User: How does a small helical binder grip a surface where exposed prolines and backbone groups lie among charged side chains? The target is ATP-dependent dethiobiotin synthetase BioD from Rhodopseudomonas palustris.

Target: MTPRIVVTGTDTDIGKTVFSAGLAGFLQASYWKPVQAGLDGGTDSSRVAALSGLPPQRILPERFRLNTPASPHLAAQIDGVRIELDALDVPQIAGSLVIEGAGGLMVPLNSDTLYIDVFARWNLPVVLCARTALGTINHALLSVEALRRRGIPICGIAFIGDDHRDSEDIICAIGQVRRLGRLPRLDPLDRHTLQAAFKTSFNREDFTS

Starting 77-residue minibinder: RKRLEEELEEAEEELRKAIKNARKFLKPPGISVEEYIESLKEYAEAYFAALEDEDEDDIEDAKEDFEAYIEELRKMQ

Model: It must cover nonpolar patches while giving partners to any polar groups it buries. Initially, binder helix 2 lies across target P56 and P61, with salt bridges nearby. All structures and outcomes here are computed predictions, not measurements. Each round mutates the parent sequence, the best binder so far.

User: Binder F25, in helix 1, has no steady target contact, and P29 only grazes target R63. Predict the consequence of F25→Y with P29→Y for engagement.

Model: Probably stronger engagement, so both enter the parent sequence. Y25 rests against target L60, P61, P91 and I93. Y29 meets target W32, R63 and P91 and hydrogen-bonds to the D89 backbone. The tyrosines seem to extend the interface along helix 1, though neither can be credited alone.

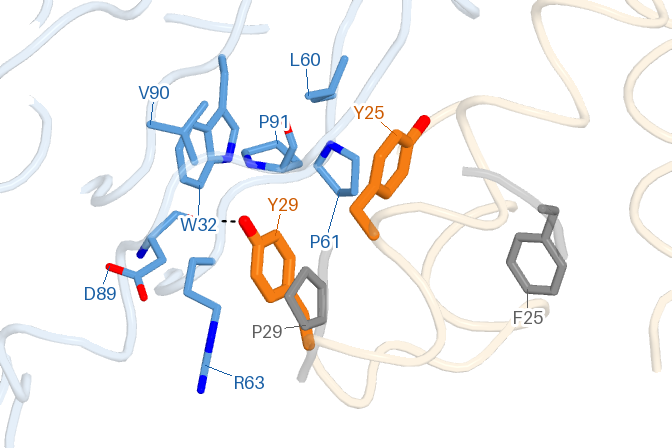
F25→Y and P29→Y, with old side chains gray, new ones orange, and target residues including W32, P61 and P91 blue. The close-ups each come from a single predicted structure, whose polar contacts are dashed; the description keeps to bonds found in a majority of the models.

User: That Y29 ring lies on target W32, R63 and P91. After Y29→E, how well does the binder bind?

Model: Probably far less well, so Y29 stays. No reliable binding arrangement emerges. Losing the ring may remove packing that this parent sequence depends on.

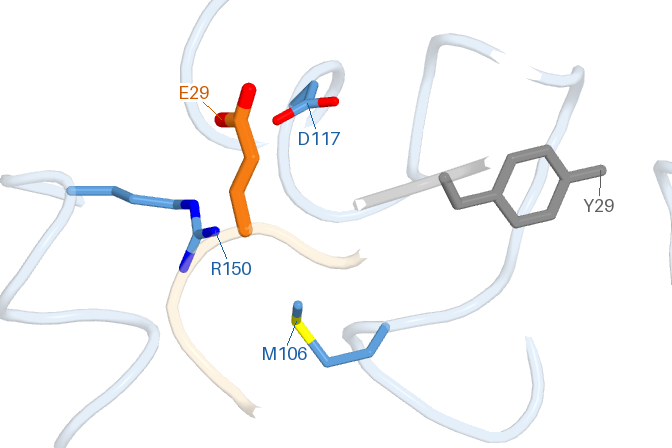
Y29→E, with the old binder overlaid on the new pose and target M106, D117 and R150 drawn.

User: Binder P28, in helix 1, makes no lasting target contact. Would P28→Q make the complex more or less stable?

Model: Slightly more stable, by prediction, and Q28 is kept. It lies against target P91 and Q92 and hydrogen-bonds to the V90 and Q92 backbone. Its amide plausibly reaches polar groups that proline cannot.

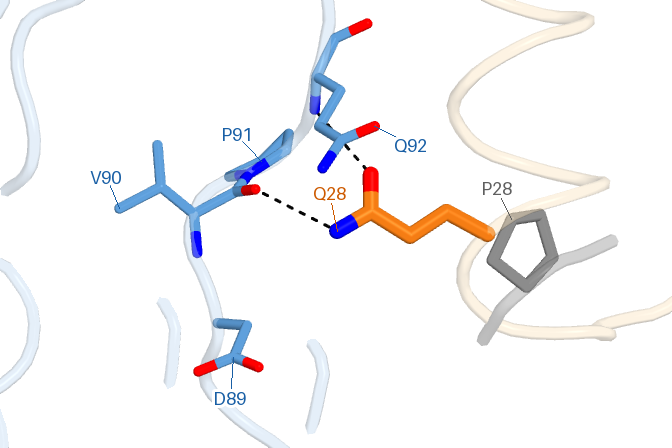
P28→Q beside target D89, V90, P91 and Q92.

User: Binder A18, in helix 1, touches target Q57. Is A18→N expected to enhance or reduce affinity?

Model: It is expected to reduce it greatly, so A18 remains. The binder has no trustworthy placement, leaving no contacts to interpret. Perhaps the larger, polar asparagine fits poorly where a methyl group sat.

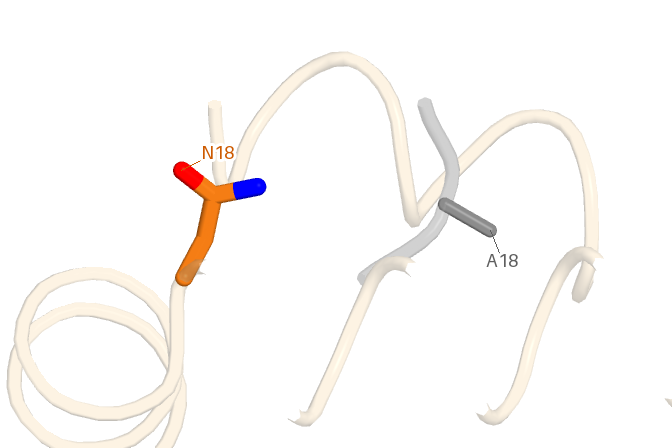
A18→N, with the old binder overlaid on the new pose.

User: Binder loop residue E54 forms a salt bridge with target R191 and a hydrogen bond with H192. What does E54→Y do to engagement?

Model: Probably little, and E54 stays. Tyrosine contacts and hydrogen-bonds to both residues, while binder A50 and D53 lose their links to target R191. The new packing may just offset the lost charge pairing.

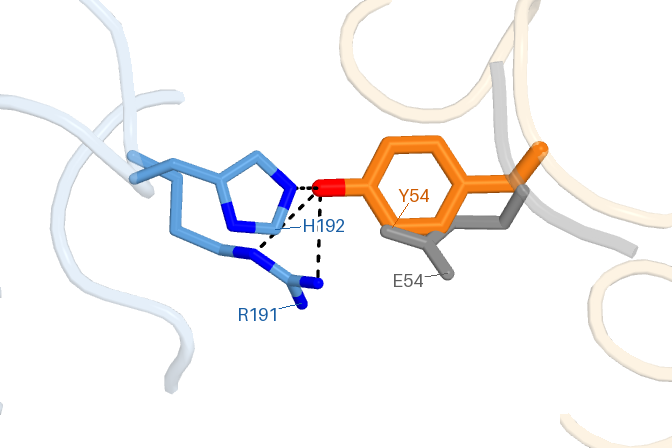
E54→Y beside target R191 and H192.

User: Binder Y69, in helix 3, leans on target Q57. How is binding after Y69→F?

Model: Probably about the same, so the parent sequence stands. Phenylalanine still touches target Q57, suggesting that the hydroxyl adds little.

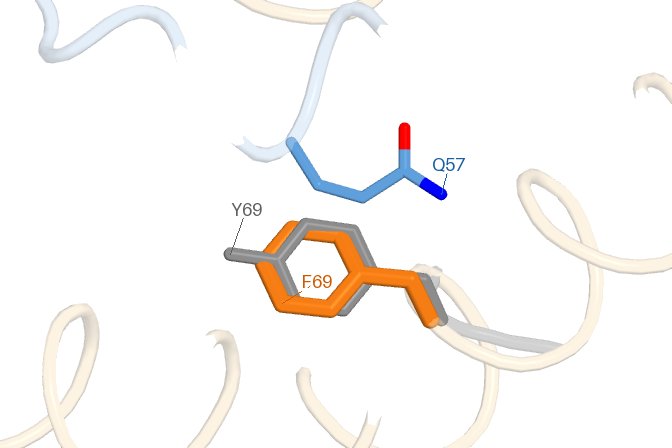
Y69→F beside target Q57.

User: Binder L40, in helix 2, only brushes target P56 and I59. Would L40→V raise or lower the stability of the complex?

Model: Predicted stability rises slightly, and V40 is carried forward. Valine settles against target P56. Its shorter, branched shape may fit that ring better.

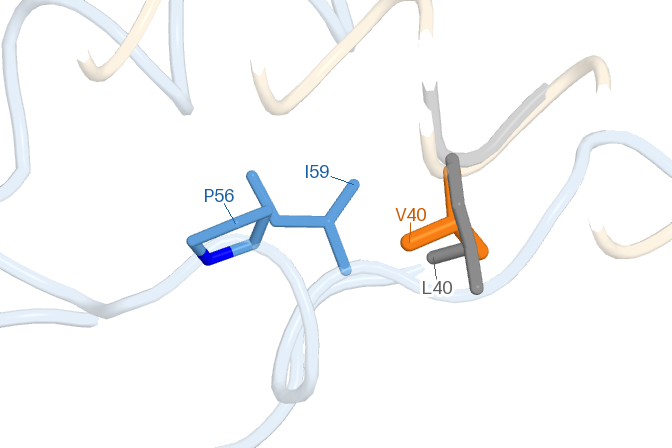
L40→V beside target P56 and I59.

User: Binder Y25 covers target L60, P61 and P91 and hydrogen-bonds to the P61 backbone. Should Y25→I enhance or reduce affinity?

Model: A large reduction is expected, so Y25 is retained. No convincing docked arrangement appears. Isoleucine is hydrophobic but lacks the ring's reach and the hydroxyl, either of which may matter.

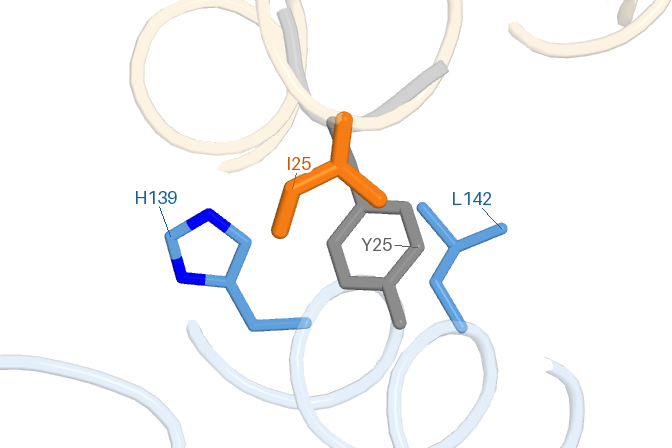
Y25→I, with the old binder overlaid on the new pose and target H139 and L142 drawn.

User: Binder Y29 now touches target R63 and P91 and bonds to the D89 backbone. Predict engagement for Y29→E in the current parent sequence.

Model: Probably no change, and Y29 stays. E29 forms a salt bridge with target R63, binder Q28 picks up the target D89 backbone, and binder Y25 reaches target W32. The same mutation fares far worse without Q28 and V40, so their support may make the ring dispensable.

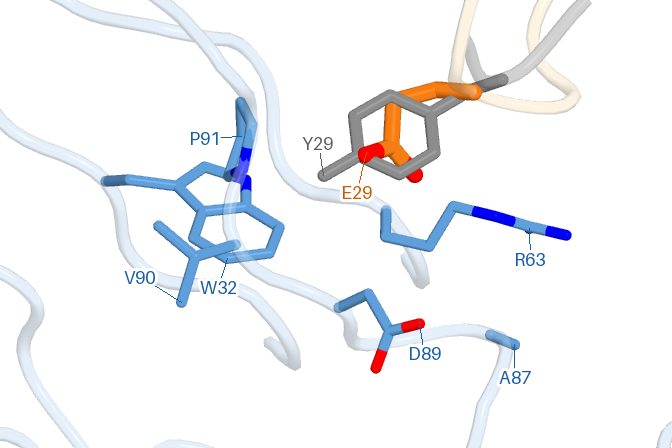
Y29→E near target W32, R63, D89 and P91.

User: Binder Y36, in helix 2, sits on target P61, and binder E54 pairs with target R191. How well does it bind after Y36→W with E54→W?

Model: Probably less well, so neither is kept. Each tryptophan touches the same partner, but the salt bridge disappears, binder Y25 loses packing with target P61, and binder Y29 with target P91. Added bulk may disturb the fit, though the two effects cannot be separated.

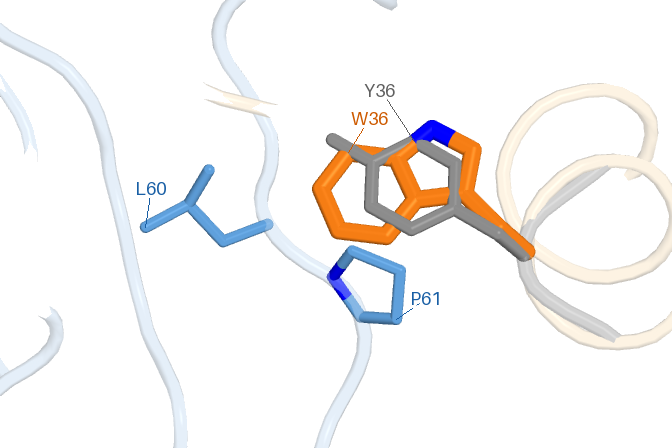
Y36→W beside target L60 and P61.

User: Binder K24, in helix 1, contacts target Q92. With K24→P, would the complex be more or less stable?

Model: Less stable in the model, so K24 remains. Proline still contacts target Q92, but binder Q28 slips off target P91. Lacking a backbone NH, proline may distort this helix.

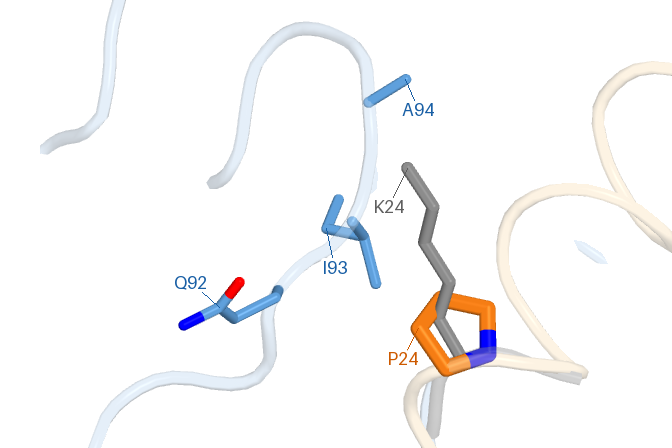
K24→P beside target Q92, I93 and A94.

User: Binder A44, in helix 2, abuts target P56. Is A44→L likely to be affinity-enhancing or affinity-reducing?

Model: It is expected to be reducing, and A44 stays. Leucine still meets target P56, but binder Y47 loses target A49 and binder Y25 loses target P91. The larger side chain may nudge the helices out of place.

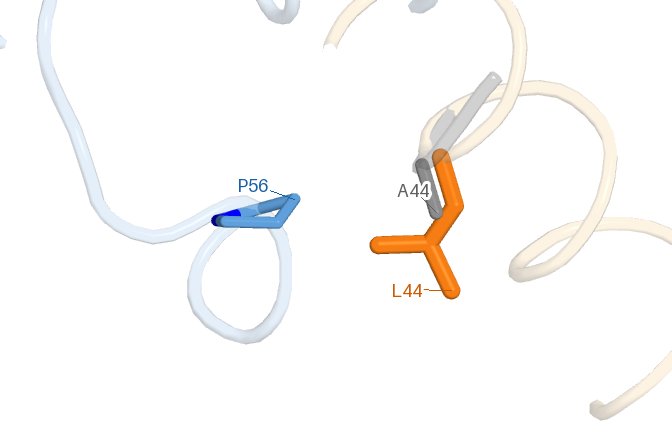
A44→L beside target P56.

User: Binder Q28 lies on target P91 and Q92 and bonds to the V90 and Q92 backbone. What would Q28→H mean for engagement?

Model: Probably no change, so Q28 is retained. Histidine rests on target D89 and P91 and hydrogen-bonds to the D89 backbone, apparently an equivalent way to hold this stretch.

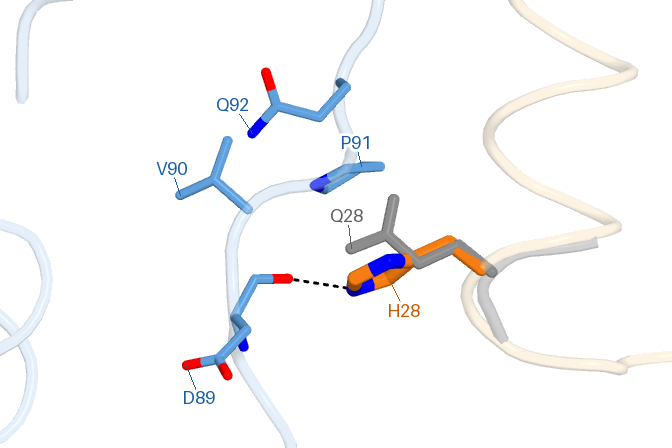
Q28→H beside target D89, V90, P91 and Q92.

User: Starting from those same glutamine contacts, how well does the binder bind after Q28→G?

Model: Probably less well, leaving the parent sequence unchanged. Glycine, like the original proline, makes no steady target contact. This position seems to reward a side chain that can both pack and hydrogen-bond.

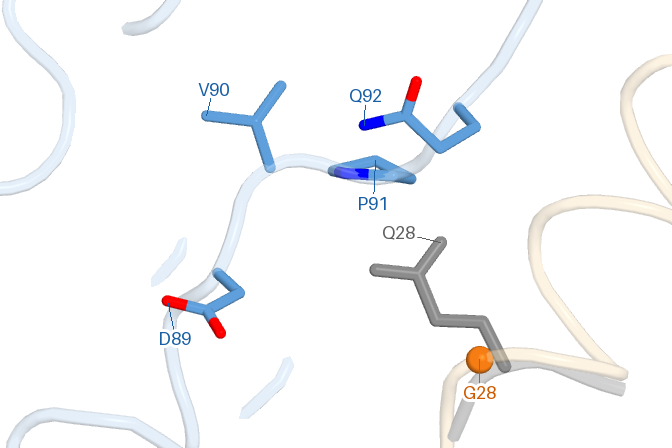
Q28→G beside target D89, V90, P91 and Q92.

User: Which design comes out best?

Model: The one carrying F25→Y, P28→Q, P29→Y and L40→V, which is predicted to bind far better than the start.

Its sequence: RKRLEEELEEAEEELRKAIKNARKYLKQYGISVEEYIESVKEYAEAYFAALEDEDEDDIEDAKEDFEAYIEELRKMQ

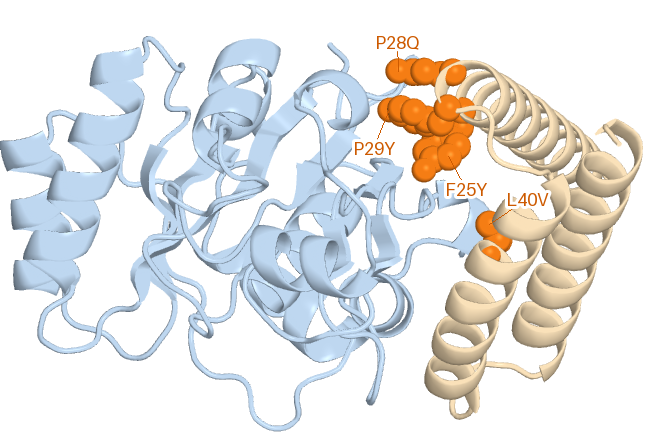
The whole final complex, with the target pale blue, the binder pale orange and the mutated side chains as orange spheres.

User: What does this target want from a binder?

Model: The predictions favor covering its prolines while hydrogen-bonding to the backbone nearby. On binder helix 1, that means tyrosine at 25, over target P61 and P91, and glutamine or histidine at 28. Tyrosine suits 29, with glutamate tolerated in the design that has Q28 and V40.

On helix 2, compact V40 and A44 are favored against target P56. Binder Y43 and Y47 supply broad packing, and binder E14 and E42 pair with target R58 and R65, though these four are untested. Binder position 54 accepts glutamate or tyrosine, and 69 tyrosine or phenylalanine.

The predictions disfavor asparagine at binder position 18, proline at 24, isoleucine at 25, glycine at 28, leucine at 44, and tryptophans at 36 and 54 together.